Side-chain changes in a minibinder against a DUF3168 domain-containing protein

An exposed β-strand edge poses a double chemical problem: a partner has to satisfy its backbone hydrogen bonds while fitting the side chains that project around it. On the DUF3168 domain-containing protein from Bacillaceae, those side chains are a mixture of aliphatic, aromatic, polar and charged groups. The 66-residue starting binder meets them mainly with its first helix, its second strand and the beginning of its third helix. All structures and binding outcomes here come from computation rather than experiment.

Target sequence: MIEIRKVIQAHLKSIHPRVFFMKATETVQYPYIVYEINITYIEDDQQMITLDVDGWDNNGDTAPLELLMDSISKTLNKKIIINDYLAMFINLDRKFPLADPDPQINRRKYIFTGRLYERDIPKTIKFSKGSDT

Starting binder sequence: DLKELSQEEVEKGFNKLMRLLKKNPKKIIKKLRKMARESKDPDFYSKDGVLTFPKKQLASVLKALQ

The predicted pose of the binder on its target:
Amino acid sequence: MIEIRKVIQAHLKSIHPRVFFMKATETVQYPYIVYEINITYIEDDQQMITLDVDGWDNNGDTAPLELLMDSISKTLNKKIIINDYLAMFINLDRKFPLADPDPQINRRKYIFTGRLYERDIPKTIKFSKGSDT
Amino acid sequence: DLKELSQEEVEKGFNKLMRLLKKNPKKIIKKLRKMARESKDPDFYSKDGVLTFPKKQLASVLKALQ
């Protein structure tokens, strides 16, 4: 979970600075992104991943938030991602607006589904930087 | 413009790639890093220990790994 979370966090942060796992702080500046991860084991070393990405904004114009969420989708939906701990791909499955009790708050939720493999890392073989020779 | 792969094609190719990585991780990682360094596609890169490449290039990546 933590290694998966690190990869997702880094990718979302490459697009927007305010990205939070499961819950944002009470004083966060709009717009911001909250995401959740669900993992289902299938067979062998295979897992299904569901990534729920929830964008929050307090702007009367919803277009900026919609553009932000579409940028996230474009980045995530087209790529295969591999590091020392995992390999995965995800696809956009659904997107929809959410109502909030506060009428000034706009929400857009994008749900991604995909496949995930956790890797056994050999001691001497990593994608990380730093071959001495 | 490359043709988009179906979800089944991506899944099959992804499984082949994972099998190659499991069998010969040192060789496959080295080749993938070289492809990322030589690629002109901004979405095909290796940075901070993370390799990323477009799904639509999966078939050509697998062919190059043989």

Each variant is compared with the baseline, the best design up to that point.

The first change, M18V, shortens a methionine in the binder's first helix that lies against target A87 and Y117. Under M18V, predicted affinity moves sharply upward, and the variant becomes the baseline. Valine keeps only the Y117 contact, while binder P25 reaches target R119 and binder L21 leaves target I82. A compact, β-branched residue may let the helix settle more comfortably.

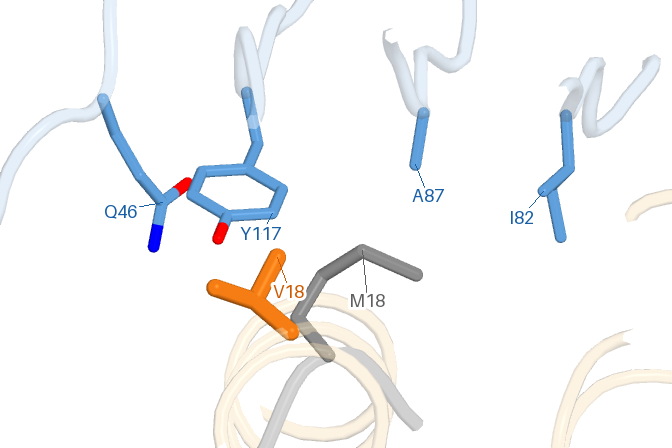
M18V beside target A87 and Y117, with the old side chain gray, the new one orange and target residues blue. These views use one predicted model apiece and draw its polar contacts as dashes; some don't hold up in repeat predictions, and the text doesn't count them.

In the second helix, I29M replaces an isoleucine that only grazes target N83 and D84. For this variant, computed affinity stays about level, and the baseline keeps isoleucine. Methionine rests against target I82 and N83, but its flexibility may offset the added packing.

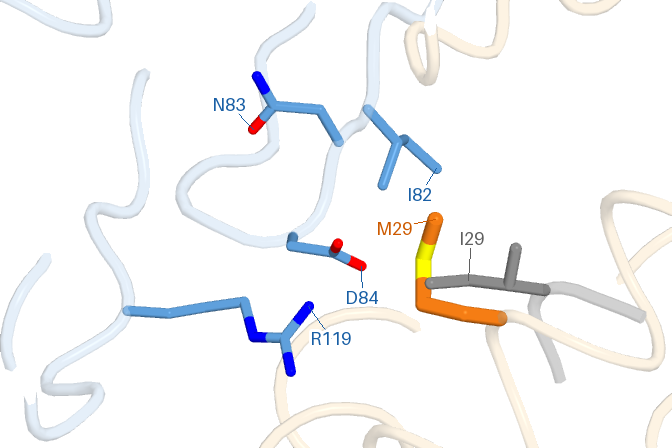
I29M with target I82, N83, D84 and R119.

R33N, in the same helix, replaces an arginine that forms a salt bridge with target D84. It seems to leave predicted affinity intact and is not carried forward. Asparagine makes no lasting target contact, and binder F14 parts from target Q46, suggesting that neither lost interaction contributes much.

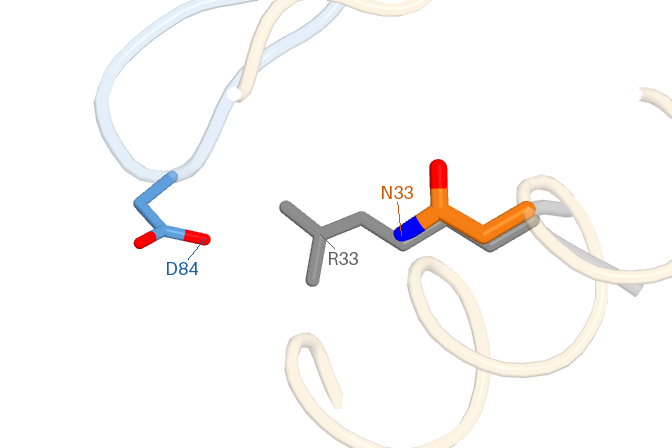
R33N with target D84.

N15S shortens a first-helix asparagine that hydrogen-bonds to target Q46. Adding it is expected to make binding little different, so the baseline stands. Serine bonds to the same partner, which probably explains the tolerance.

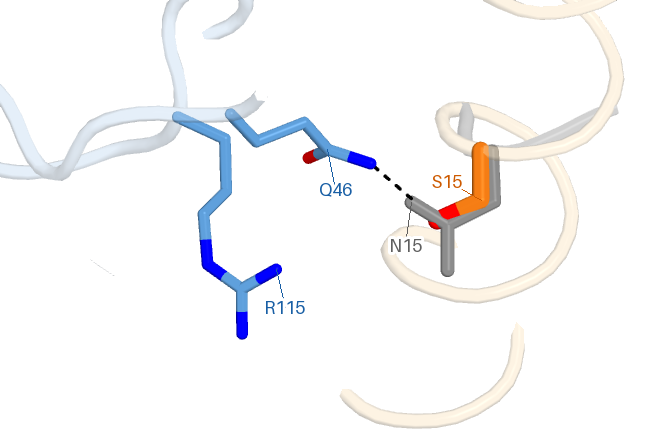
N15S with target Q46 and R115.

V18I adds a carbon to the valine resting on target Y117. Placed in the baseline, it leaves modelled binding about where it was, and valine stays. Isoleucine touches target Q46 and Y117 while binder F14 loses both, so packing seems merely to be redistributed.

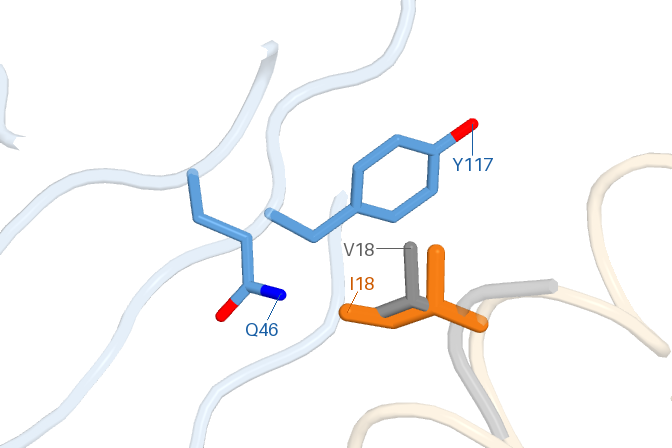
V18I with target Q46 and Y117.

N15H puts an imidazole in place of the amide bonded to target Q46. Predicted affinity hardly moves, and asparagine is retained. Histidine preserves the hydrogen bond, although binder F14 loses contact with target Q46. The position appears to accept polar groups of several sizes.

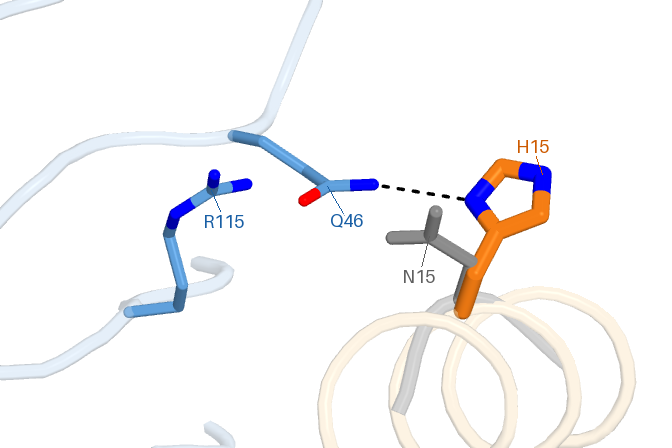
N15H with target Q46 and R115.

L17Y introduces an aromatic ring where a first-helix leucine sits against target I82. For this variant, computed affinity falls steeply, and the baseline keeps leucine. Tyrosine touches target I82 and A87, and binder L21 reaches target Y117. These added contacts do not explain the loss, but the rigid ring may strain the fit or bury its hydroxyl without a partner.

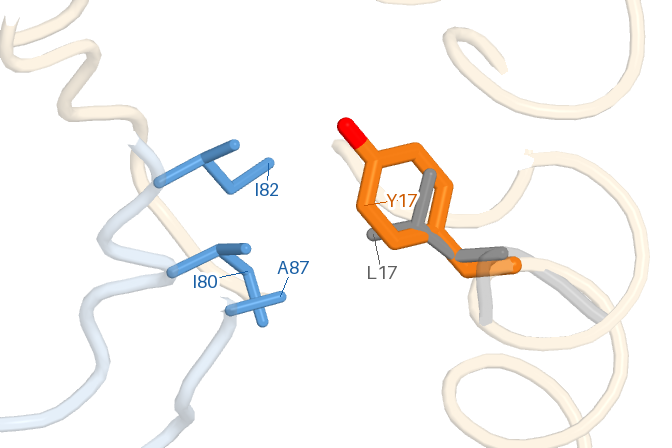
L17Y with target I80, I82 and A87.

L51V alters the binder's second strand, where leucine both packs against target I82 and pairs with its backbone. The change seems to enhance predicted affinity and joins M18V in the baseline. Valine retains the backbone bond but gives up the packing, while binder L32 now meets target I82 and binder V50 meets target N83. A smaller side chain plausibly lets these neighbors approach.

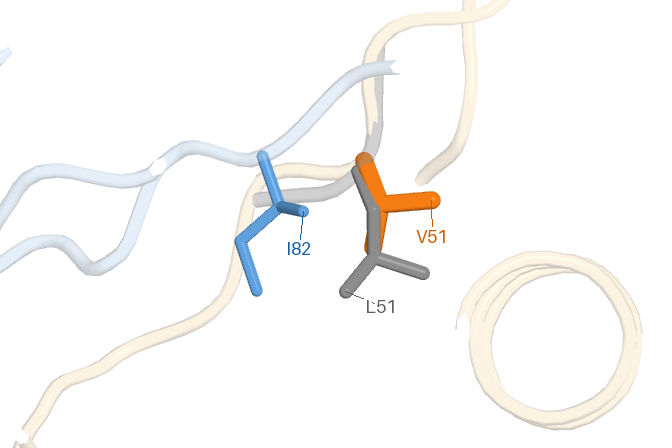
L51V with target I82.

K55Q removes a charge from the third helix. The lysine pairs with the backbone of target K78, lies against target K78 and I80, and hydrogen-bonds to target N91. Adding K55Q is predicted to make binding tighter, and it is carried forward. Glutamine keeps those interactions, touches target K79 and bonds to the backbones of target K79 and I90. Binder Q7 gains a hydrogen bond to target N91 and binder L58 reaches target I80, although binder E4 loses its salt bridge to target K78. The benefit may come from a neutral group that both donates and accepts hydrogen bonds beside the target's lysines.

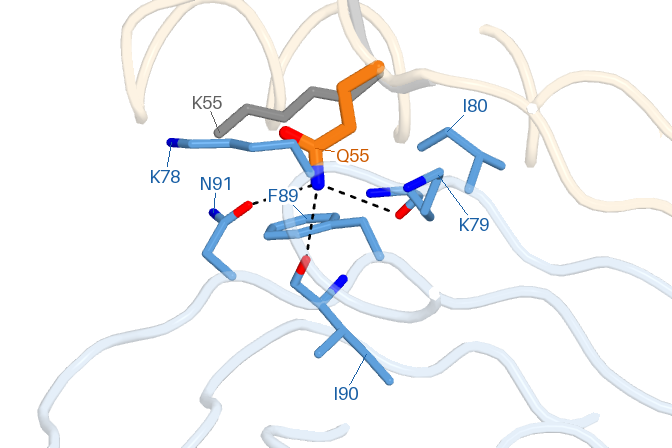
K55Q with target K78, K79, I80, I90 and N91.

V51S places a hydroxyl on the strand residue paired with the backbone of target I82. It leaves computed binding about where it was, and valine stays. The backbone bond persists. Since serine matches valine and valine improves on leucine, small size seems to matter more here than hydrophobicity.

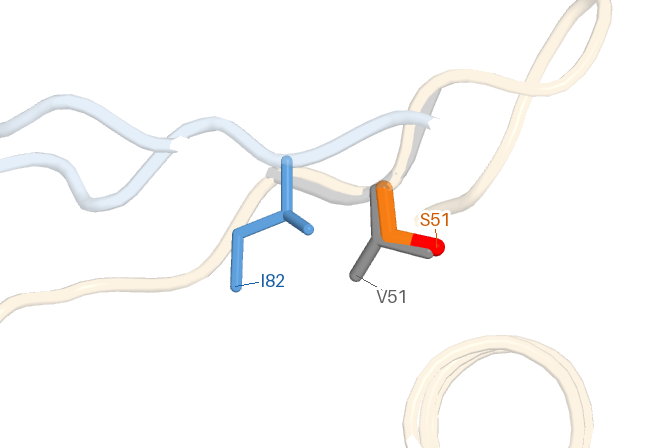
V51S with target I82.

V50A trims the adjacent strand residue, which contacts target V7 and N83. Under V50A, predicted affinity scarcely moves, and the baseline is unchanged. Alanine only brushes target I81, I82 and N83, implying that the valine's packing is dispensable and is unlikely to account for the benefit of L51V.

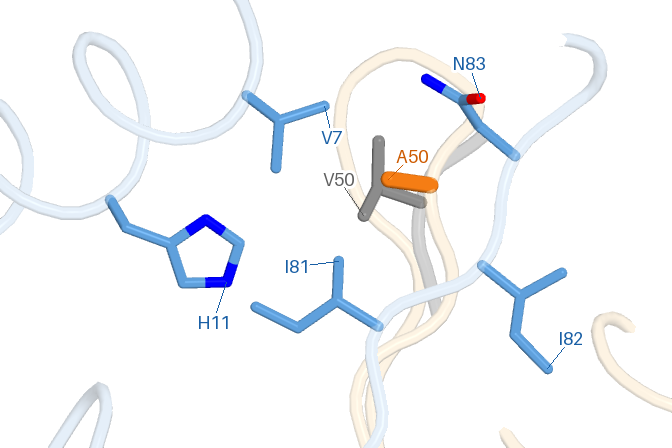
V50A with target V7, I81, I82 and N83.

R33H substitutes histidine for the arginine paired with target D84. Modelled affinity stays roughly level, and arginine is retained. Histidine finds no stable partner on the target, and binder V50 loses contact with target N83. As with asparagine, the salt bridge appears to be worth little, perhaps because water competes for both charges.

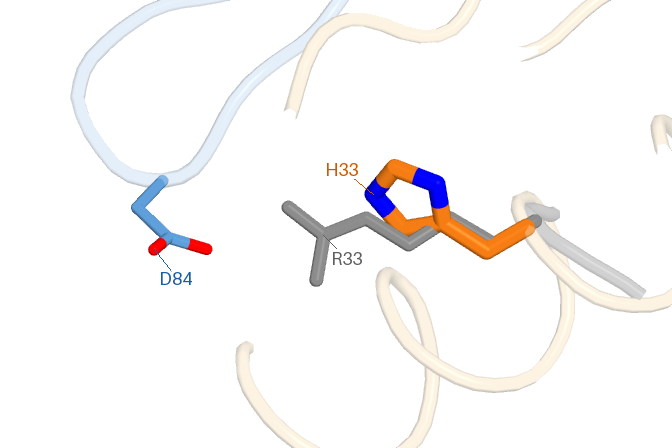
R33H with target D84.

E11R reverses the charge of a first-helix glutamate that lies against target F89 and R115 and forms a salt bridge with the latter. It seems to leave predicted affinity intact and is not adopted. Arginine still touches target R115, despite their like charges. Binder E4 regains its salt bridge with target K78, while binder Q7 loses its bond to target N91. Compensation is possible, but the contacts do not clearly explain the tolerance.

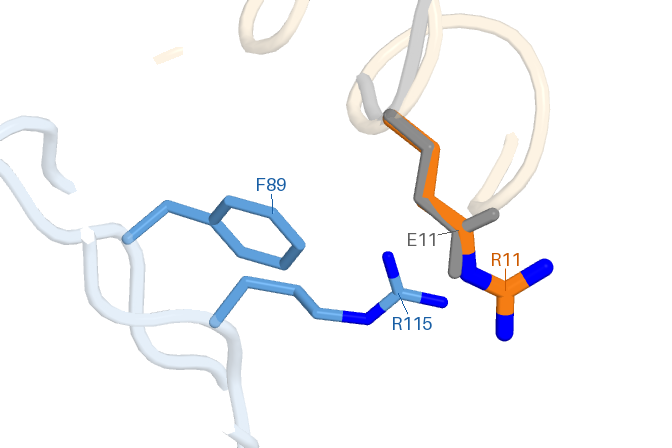
E11R with target F89 and R115.

M35I exchanges a second-helix methionine that has no persistent target contact. Adding it is expected to make binding essentially no different, and methionine stays. Isoleucine does not engage the target either, consistent with a position outside the interface.

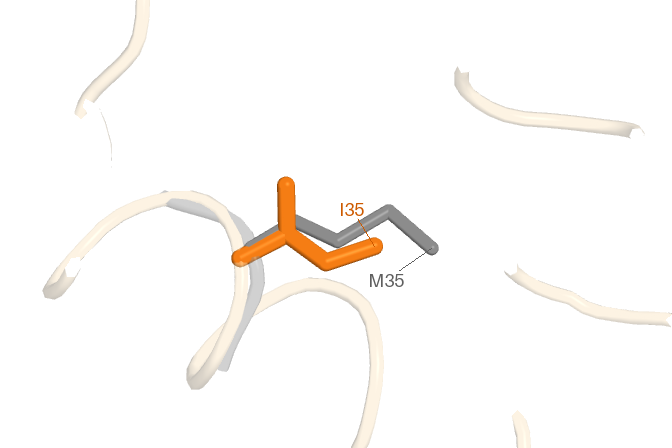
M35I, with no target residue near enough to be drawn.

F53W enlarges a second-strand residue that meets target I80 through both its ring and a backbone hydrogen bond. In the baseline, it leaves predicted binding much as it was and is not kept. Tryptophan maintains both interactions, and binder L21 reaches target Y117. The extra ring area apparently adds little.

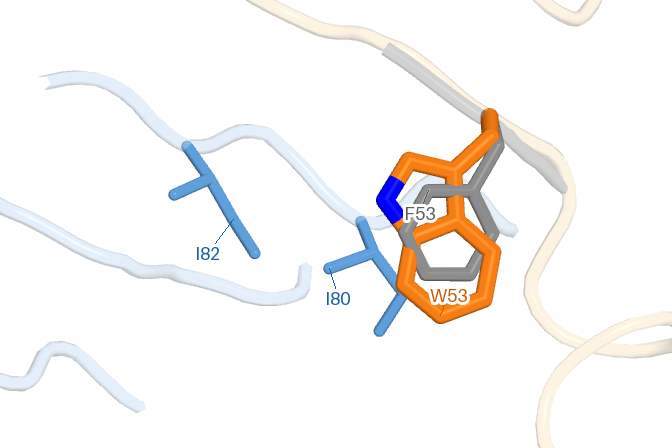
F53W with target I80 and I82.

V50T swaps a methyl for a hydroxyl on the valine touching target V7 and N83. Computed affinity barely moves, so valine remains. Threonine loses target V7 but touches and hydrogen-bonds to target N83, and binder Y45 bonds to target H11. The new bonds may only repay the cost of removing water from these polar groups.

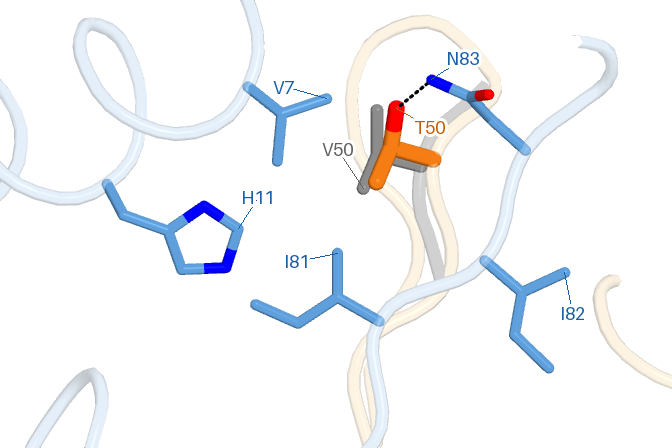
V50T with target V7, H11 and N83.

F53L replaces the ring lying against target I80 with an aliphatic group. For this variant, predicted affinity stays near the baseline, which keeps phenylalanine. Leucine preserves the packing and the backbone bond, and binder L21 again meets target Y117. Together with F53W, this suggests that a sizeable hydrophobic residue suffices, aromatic or not.

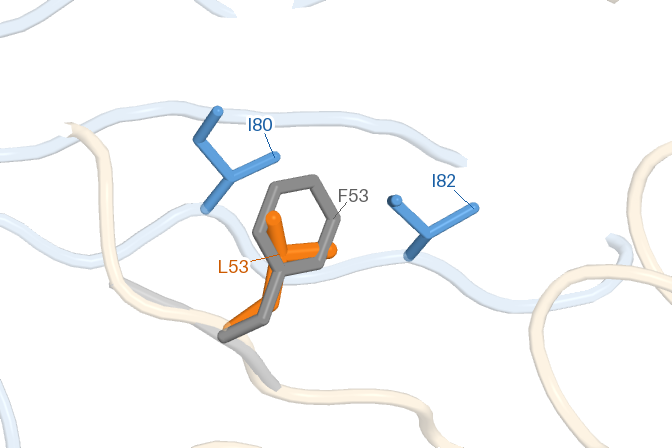
F53L with target I80 and I82.

Q55Y replaces the glutamine that lies along target K78, K79 and I80 and hydrogen-bonds to target K78, K79, I90 and N91. It seems to leave modelled affinity intact, and glutamine stays. Tyrosine adds packing against target F89 and N91 and keeps all these bonds except that to target K79. Binder E4 regains target K78, while binder Q7 loses target N91. Glutamine and tyrosine may perform alike because both are neutral and reach the same polar groups.

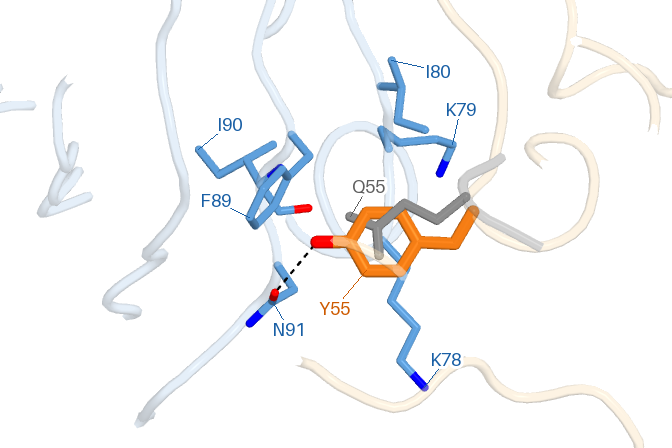
Q55Y with target K78, K79, F89, I90 and N91.

The best design overall carries M18V, L51V and K55Q. It is predicted to bind far better than the starting binder, and its interface is modelled with confidence.

Final binder sequence: DLKELSQEEVEKGFNKLVRLLKKNPKKIIKKLRKMARESKDPDFYSKDGVVTFPQKQLASVLKALQ

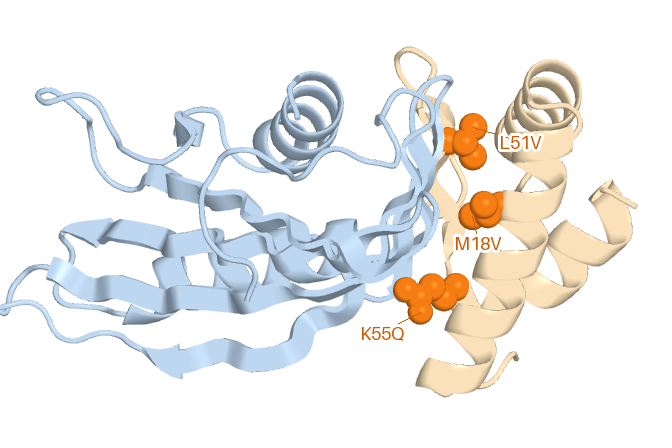
The final complex, with the target pale blue, the binder pale orange and the side chains changed by M18V, L51V and K55Q as orange spheres.

The predictions favor a binder that pairs with the target's strand edge and covers the neighboring hydrophobic surface without crowding it. Binder positions 51 and 53 supply backbone bonds to target I82 and I80. Position 51 does best with a small residue such as valine or serine, whereas 53 accepts phenylalanine, tryptophan or leucine. At binder position 55, a neutral hydrogen-bonding residue that reaches target I90 and N91, either glutamine or tyrosine, is preferred.

On the binder's first helix, the predictions favor leucine at 17 against target I82 and valine or isoleucine at 18 against target Y117. Binder F14 spreads across target A87, M88, F89, R115 and Y117 and looks central, though no variant tests it. Binder positions 11, 15, 29, 33, 35 and 50 tolerate the substitutions examined, including those that break salt bridges. The residues to avoid in the binder are tyrosine at 17 and methionine at 18 above all, followed by leucine at 51 and lysine at 55. At this site, additional contacts alone are a poor guide to predicted affinity.